Redesigning a minibinder against an ABC-type amino acid transport substrate-binding protein

The starting design is a helical minibinder of 64 residues that lies against an ABC-type amino acid transport substrate-binding protein from Actinomycetes, mainly by way of its third helix. Every structure and binding outcome here is a computational estimate, and none has been measured.

Target sequence, possibly one domain of the protein: MRGLTGVAAAVLLLVTSCGWPRDAAGTLENVRDGVLRAGVTENPPWTVLPDDGEPSGAEPELVRRLADRLGARVEWHPGAESTLMPALKERTLDLVVGGLDATAPWTADASLTRPYLSTDEGDRVWAVPPGENGWQVEVEEFLLTLPDEELARLLEAS

Starting binder: GYREQAKKLLEKYPGDKELEQDIRDFLAFAEENPELSEEELDEIFEFFREFIEKRSELWYRKKQ

Co-folded model of the target and the binder:
């Protein structure tokens, strides 16, 4: 029953509209030429949260590149996963990064991207709001089309 | 309809476990909503197909 009430209602609303939105809440449209609200949880070497200044590490650099591609500025929201993931469901964040593992148990609050990198410690993913299909495709296109050489260079520098 | 189209999509991207799960979820949705006509289910599936097929295409290109 759990998936029926939420998913069925959302799908039925989409069926009854002309000009179907790519995202239920319009995330991609809001981020493009606007602000990318990025949750970041600390997980060195993927993400490092300094006492002052912006997050650093491989994933914050990739988030900046995604934002640049979309003409967006990044607004950073540091926190624990348990705080950040519900914010995706509530649509107060657009993205959560922090060396997330593909087996992370947040499927009620978030949609996880396909893995963009496989490591000995597991597969790395990002998290996006559930039901924002166009946004998820945009994020996955960015991540999955990164040249391996570029990703490796970025990981070495971090 | 959507069942035939779902089979074709699975054949196009063999071994994509997330696609398999997405298809299973849609079929369960259809069974849980018997008031929806085949035409309505076809329309809903075509909406989702746009996104799930693109995600599978990206994944398959990455693996090559």
């Amino acid at each position: 029953m759990r998936g029926l009430t939420g998913v069925a209602a959302a799908v039925l609303l989409l069926v009854t509209s002309c000009g179907w939105p790519r995202d239920a809440a319009g995330t991609l449209e809001n981020v493009r030429d606007g602000v990318l609200r990025a949750g970041v949880t600390e997980n060195p070497p993927w993400t490092v949260l300094p006492d002052d200044g912006e997050p650093s590490g491989a994933e914050p650099e990739l988030v900046r590149r995604l934002a640049d591609r979309l003409g967006a500025r990044v607004e950073w929201h540091p926190g624990a996963e348990s705080t950040l993931m519900p914010a995706l469901k509530e649509r107060t964040l657009d993205l959560v990064v922090g060396g997330l593992d593909a087996t992370a148990p947040w499927t009620a609050d978030a949609s996880l991207t396909r893995p963009y990198l496989s490591t000995d410690e597991g597969d790395r993913v990002w998290a996006v709001p559930p039901g924002e299909n166009g946004w998820q495709v945009e994020v996955e296109e960015f991540l999955l089309t990164l040249p391996d050489e570029e990703l490796a260079r970025l990981l070495e520098a971090s | 309809g959507y069942r035939e189209q779902a089979k074709k999509l699975l054949e196009k991207y063999p071994g994509d476990k997330e696609l398999e799960q997405d298809i299973r979820d849609f079929l369960a949705f259809a069974e849980e909503n018997p008031e929806l006509s085949e035409e309505e289910l076809d329309e809903i599936f075509e909406f989702f197909r746009e996104f799930i097929e693109k995600r599978s295409e990206l994944w398959y290109r990455k693996k090559q």

Along the binder's third helix, Ile44 rests on the target's Val15, Phe47 on Trp20, and Phe51 on Arg22, Asn133 and Gly134. Binder Arg55 lies against target Val137 and forms a salt bridge with Glu140, while sitting close to the like charge of Arg114. Further along, binder Leu58 meets target Glu141, Trp59 meets Arg114 and Pro115, and Lys62 meets Tyr116 and Leu144.

Elsewhere, the binder's loop residue Asp16 forms a salt bridge with target Arg114, and Glu18 of the second helix lies against the same arginine. Binder Phe29 and Leu36 touch target Ala8 and Leu12, respectively. Each trial alters the parent, meaning the best design so far, and is compared with it.

Trial 1, E18D/F51E, is strongly disfavored by the calculation. The variant cannot be placed reliably on the target. In the parent, Glu18 lies against target Arg114, and Phe51 covers Arg22, Asn133 and Gly134. Shortening the first side chain may cost reach, and swapping a ring for a carboxylate may bury a charge, but the two effects cannot be separated.

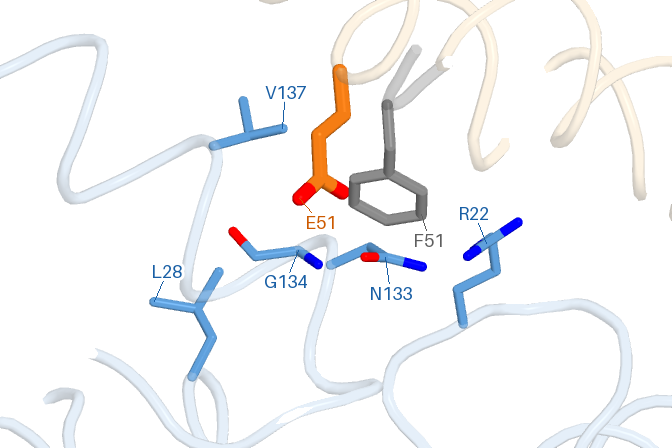
F51E near target Arg22, Asn133, Gly134 and Val137, with the old side chain gray, the new one orange and the target's residues blue. Each close-up shows one of several predicted models, with close polar atoms joined by dashes; some don't hold up in repeat predictions, and the text doesn't count them.

Trial 2 makes L58E/K62A, which is computed to be highly unfavorable. Again no dependable pose emerges. Leu58 sits against target Glu141, so a glutamate there would plausibly be repelled. Alanine at 62 lacks the long carbon chain that lysine lays on target Tyr116 and Leu144.

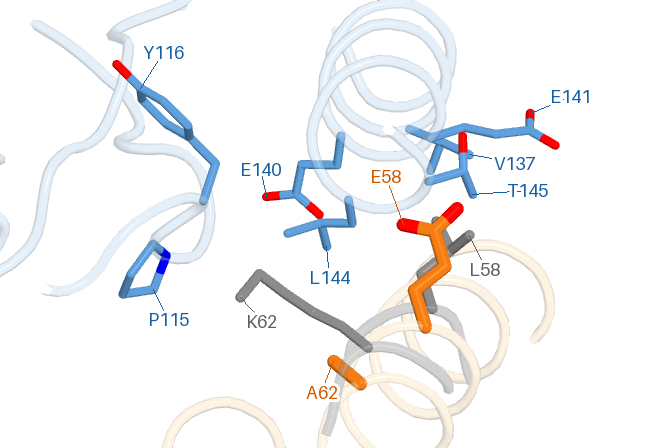
L58E/K62A laid onto the parent's pose, near target Tyr116, Glu140, Glu141 and Leu144.

In trial 3, I44F/R55N/L58S is heavily disfavored, and the binder's position becomes uncertain. Asparagine cannot reproduce the salt bridge from Arg55 to target Glu140, serine offers Glu141 less surface than leucine does, and phenylalanine adds bulk where Ile44 meets target Val15. Any of these could contribute.

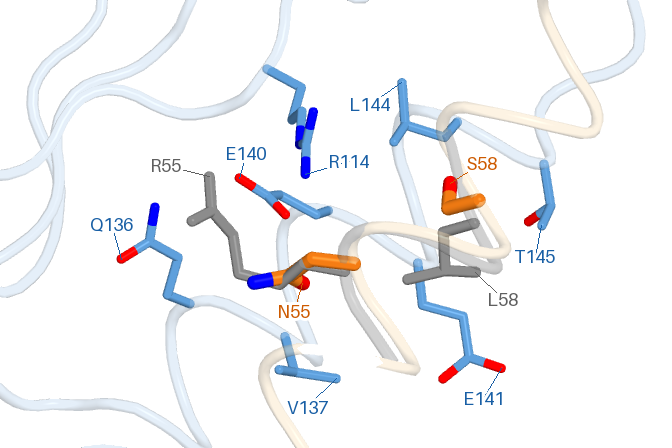
R55N/L58S laid onto the parent's pose, near target Arg114, Val137, Glu140 and Glu141.

Trial 4 is the single change K63Q, and the calculation favors it. Neither lysine nor glutamine keeps a steady contact with the target from this spot at the end of the third helix. The change removes a positive charge, but the contacts do not explain the gain. This variant becomes the parent.

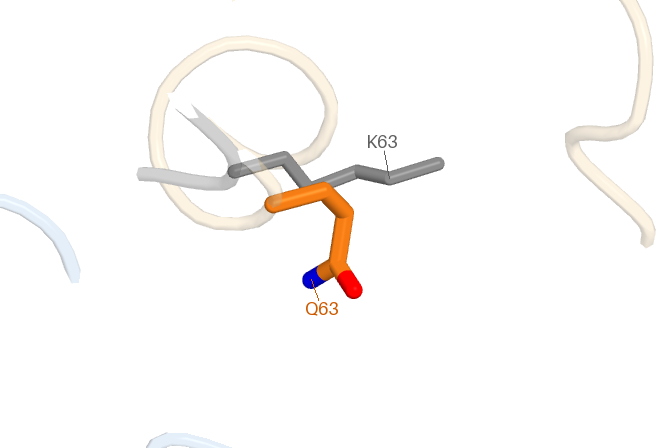
K63Q, with no target residue close enough to be drawn.

Trial 5, P14A/I52V/R61K, is computed to be favorable. None of these positions holds a steady target contact before or after, yet the pose shifts. Binder Phe51 trades target Gly134 for Gln136, and Arg55 no longer lies snugly against Val137 and Glu140. The changes may act indirectly, through loop flexibility or helix packing, and no one of them can be credited. All three carry forward.

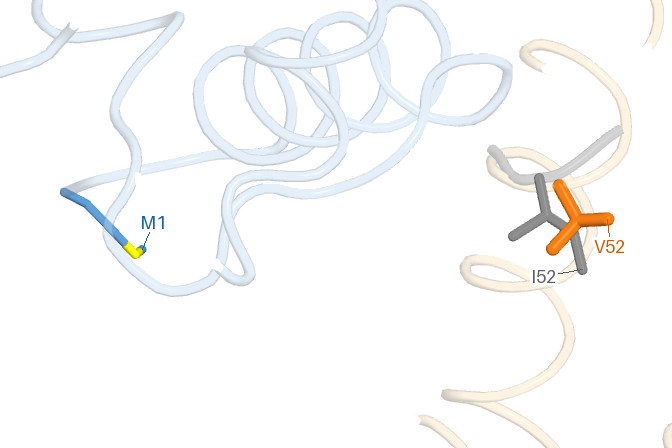
I52V, with target Met1 drawn nearby.

For trial 6, I44L/F48Q, the calculation is essentially indifferent. Neither old residue has a steady target contact in the current parent. In a shifted pose, Leu44 settles on target Trp20 and Gln48 forms a hydrogen bond with Asn133. These pairings make chemical sense, but they bring no clear predicted gain here, and the parent stays.

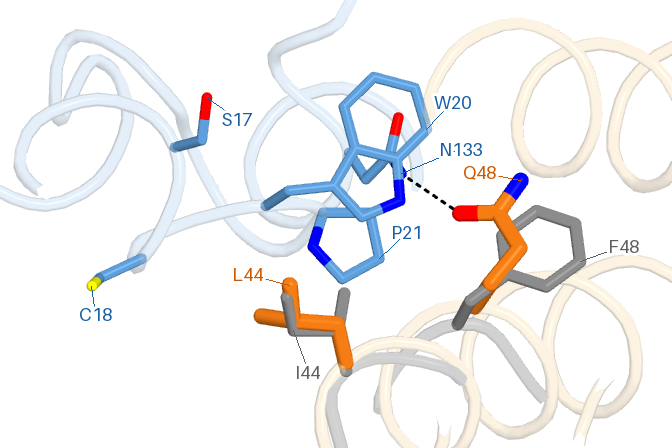
I44L/F48Q near target Trp20, Pro21 and Asn133, with the old binder laid onto the new pose.

Trial 7 changes one residue, E50Y, and is strongly disfavored. Glu50 only brushes target Gly19, Trp20 and Pro21, and the tyrosine finds no steady partner. Binder Glu18 loses its contact with target Arg114, while Phe51 slips from Gln136 back toward Arg22 and Gly134. The added bulk or the lost charge may disturb how the helix sits, so even a lightly engaged position can matter.

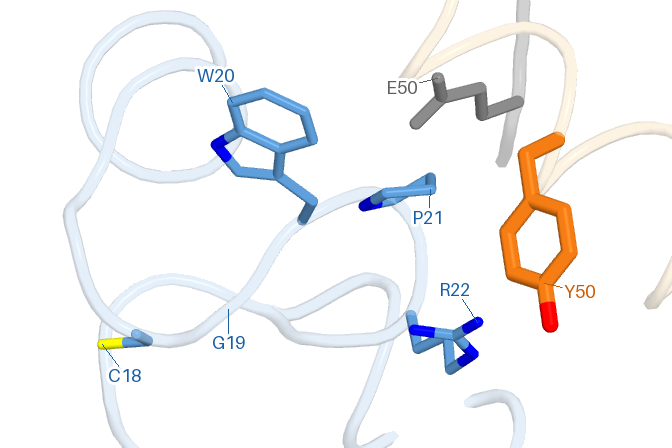
E50Y beside target Gly19, Trp20, Pro21 and Arg22.

The calculation also weighs heavily against trial 8, E18D/L19A/E50Y/F51M. Asp18 gains a salt bridge with target Arg114, which Ala19 grazes as the leucine did, and Tyr50 again has no steady partner. Met51 keeps only Val137 from the patch of target Pro21, Asn133, Gln136 and Val137 that phenylalanine covers.

Binder Ile44 and Phe47 now reach target Pro21, and Arg55 gains a backbone hydrogen bond with Arg114, but Lys54 leaves Val137 and Leu58 leaves Glu140. Since E50Y is damaging alone, the result says little about the other changes.

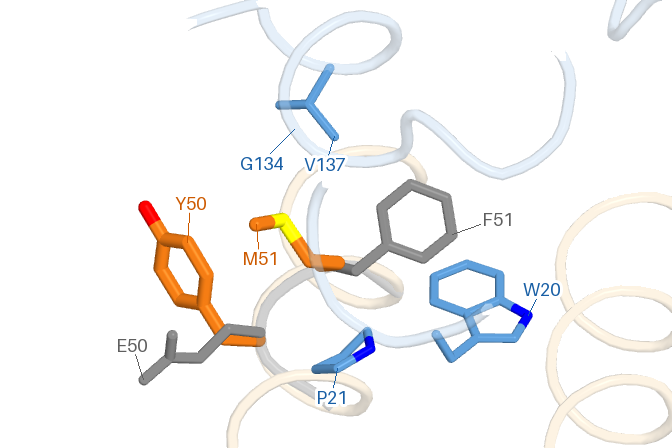
F51M/E50Y near target Trp20, Pro21, Gly134 and Val137, with the old binder laid onto the new pose.

Trial 9, D16A/E50A/F51L/W59E, is computed to be very unfavorable and yields no trustworthy placement. It removes the carboxylate that pairs with target Arg114, trims the lightly engaged Glu50 and shrinks Phe51. It also puts a charge in place of the broad indole that covers target Arg114, Pro115 and Leu144. With so much altered, the cause cannot be narrowed down.

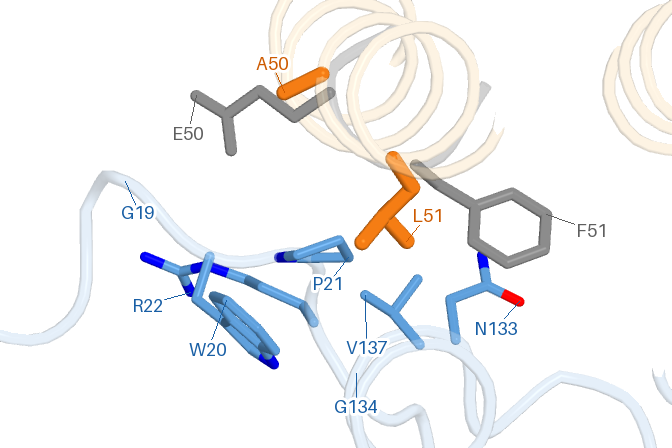
F51L/E50A laid onto the parent's pose, near target Trp20, Pro21, Asn133 and Val137.

Trial 10 combines D25E/E32A/F48Q/S56A and is favored by the calculation. Where Phe48 has no steady contact, glutamine lies on target Trp20 and hydrogen bonds with Asn133, a sensible role for an amide on a flexible carbon chain. The longer Glu25 just reaches Trp20, and binder Ile44 now rests on it too. Position 32 stays out of contact, and Ala56 gives up the serine's faint touch on target Arg114.

F48Q also appears in the neutral trial 6, so its hydrogen bond is unlikely to be the whole explanation. The two alanines may help by stabilizing their helices. All four changes enter the parent.

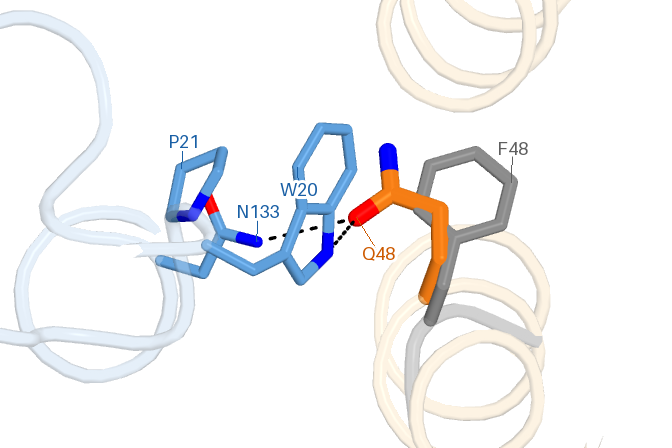
F48Q near target Trp20, Pro21 and Asn133, with the old binder laid onto the new pose.

With E18R/F26L/E40Y/R55V, trial 11 is sharply disfavored, and no reliable pose remains. Arginine at 18 would face the like charge of target Arg114, and valine at 55 cannot form the salt bridge with Glu140. Leucine replaces the Phe26 ring that lies on target Trp20, while tyrosine replaces a glutamate that only skims target Leu14. The electrostatic changes are plausible causes, though neither is isolated.

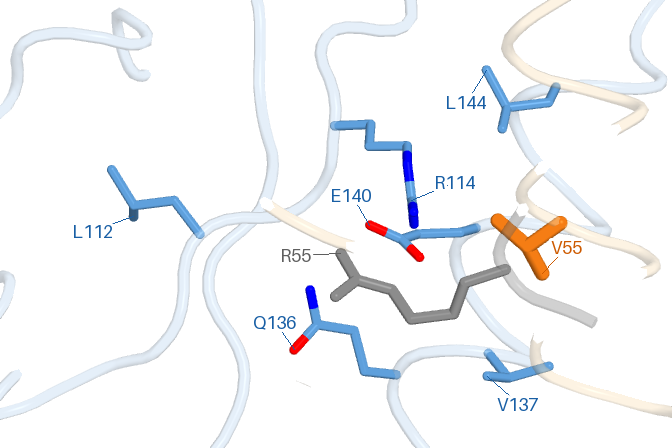
R55V among target Arg114, Gln136, Val137 and Glu140.

Trial 12, R55H/L58I/K62R, is computed to be highly unfavorable. Although the substitutions look conservative, the model cannot settle on a pose. Histidine is shorter than arginine and mostly neutral, a poor partner for target Glu140. Isoleucine branches closer to the backbone than the leucine lying on Glu140 and Glu141. Arginine keeps the charge of Lys62 but may fit differently against target Leu144 and Asp148, the lysine's salt bridge partner.

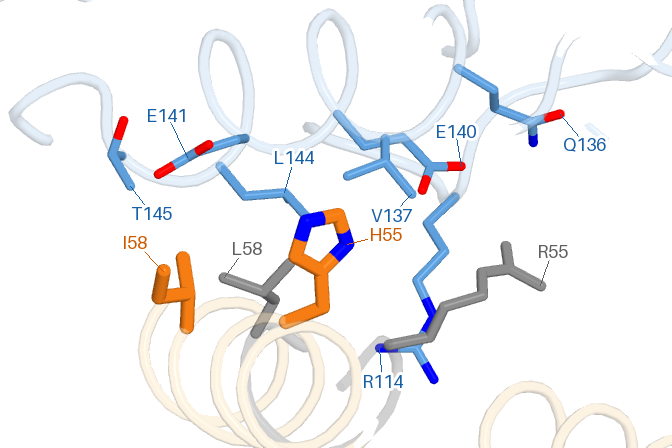
R55H/L58I near target Arg114, Val137, Glu140 and Glu141.

In trial 13, I44L/F47E comes out as favorable in the calculation. Both positions actually lose contact: Ile44 rests on target Trp20 whereas Leu44 only brushes Pro21, and Glu47 lacks even the light touch of Phe47 on Arg22. Elsewhere, binder Glu25 gains a salt bridge with target Arg22. Removing the ring may give that arginine room, and the added negative charge may suit it. Neither change is tested alone, and both carry forward.

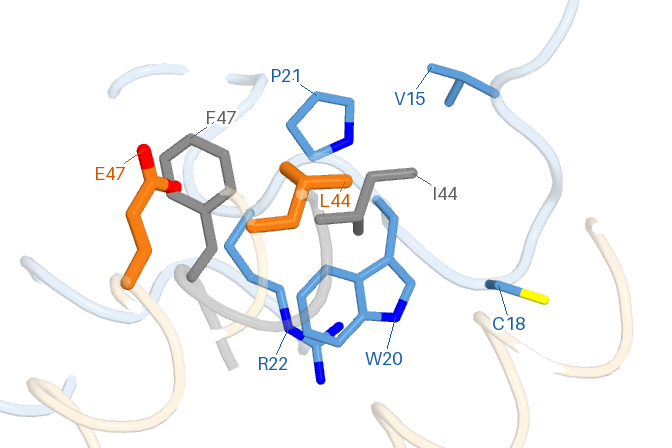
I44L/F47E near target Trp20, Pro21 and Arg22.

Trial 14, L19A/R55F, is strongly disfavored, leaving the binder without a well-defined position. Leu19 only grazes target Arg114. Phenylalanine at 55 would relieve the like-charge pairing with Arg114, but it forfeits the salt bridge to Glu140. Every replacement of Arg55 has accompanied the loss of a reliable pose, which suggests that the bridge matters, although other changes have always come along.

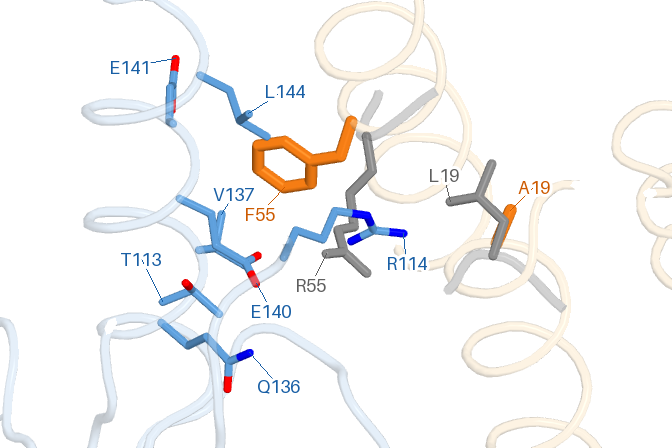
R55F/L19A near target Arg114, Val137, Glu140 and Glu141.

For trial 15, L19W/K54L, the computed result is very unfavorable. Trp19 makes fuller contact with target Arg114 than leucine does, but Leu54 barely reaches the Val137 on which lysine rests. Binder Arg55 moves away from Arg114 and closer against Glu140, and Gln48 loses its hydrogen bond with target Asn133. That loss may outweigh the apparent gains, as may the removal of a positive charge near the target's acidic helix.

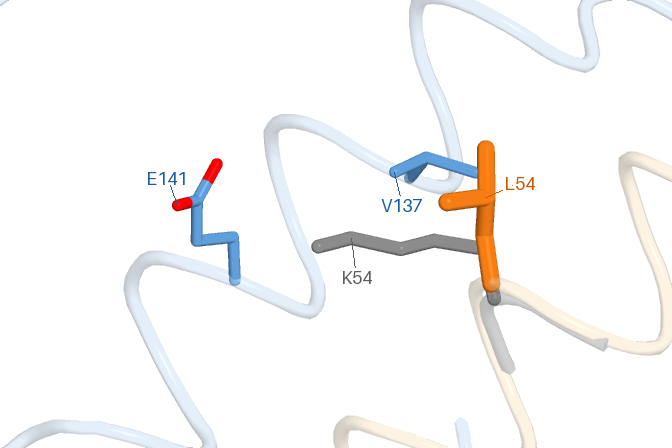
K54L beside target Val137 and Glu141.

Trial 16, F29W/F51L/K62Q, is heavily disfavored by the calculation. Trp29 extends the contact with target Trp20 to Gly19 and Pro21, but Leu51 keeps only Asn133, losing Gln136 and Val137. Gln62 scarcely touches target Leu144 and has no charge to offer Asp148. Binder Gln48 switches its hydrogen bond from Asn133 to Trp20, Glu25 loses its bridge to Arg22, and Leu58 leaves Glu140. More contact with the Trp20 loop apparently cannot make up for these losses.

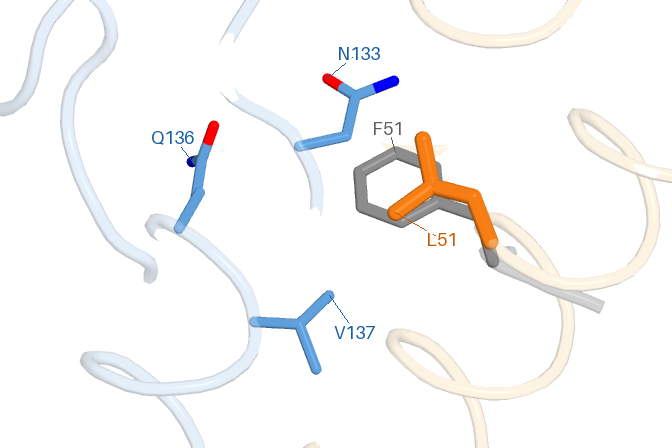
F51L beside target Asn133, Gln136 and Val137.

The best design overall comes from trial 13. It carries P14A/D25E/E32A/I44L/F47E/F48Q/I52V/S56A/R61K/K63Q, has a confidently predicted interface, and is strongly favored over the start by the calculation.

Final binder: GYREQAKKLLEKYAGDKELEQDIREFLAFAEANPELSEEELDELFEEQREFVEKRAELWYKKQQ

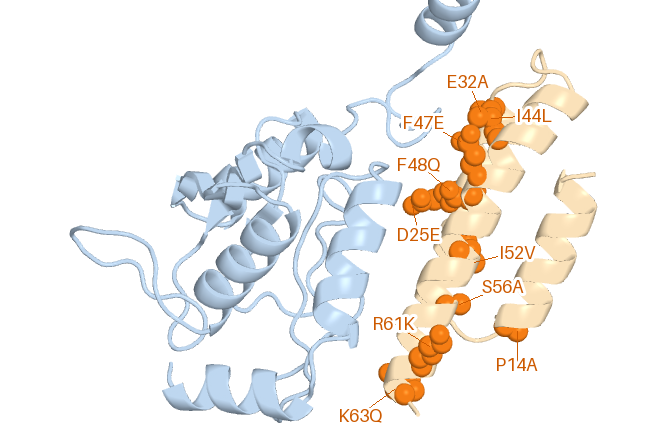
The whole final complex, with the target pale blue, the binder pale orange and the side chains that differ from the start as orange spheres.

Against this target, the predictions favor a binder helix that runs along the target helix from Asn133 to Asp148. They favor an aromatic ring at binder position 51 over target Asn133, Gln136 and Val137, leucine at 58 against Glu140 and Glu141, and tryptophan at 59 over Arg114, Pro115 and Leu144. Long, positive side chains complete this face, with binder Lys54 on target Val137, Arg55 paired with Glu140, and Lys62 lying on Leu144 while pairing with Asp148.

Around the target's loops, the favored design sets acids against arginines: binder Asp16 and Glu18 at Arg114, and Glu25 at Arg22. Target Trp20 is met by the rings of binder Phe26 and Phe29 and by Gln48, whose amide also bonds with Asn133. Most of these preferences are inferred from grouped changes.

The predictions argue against tyrosine at binder position 50, and against combinations that replace Phe51, Arg55, Leu58 or Lys62, even with similar residues. A larger aromatic that adds local contact is no assurance of a better design. The computed gains come from leaving the central contacts in place and adjusting positions at or beyond the edge of the interface.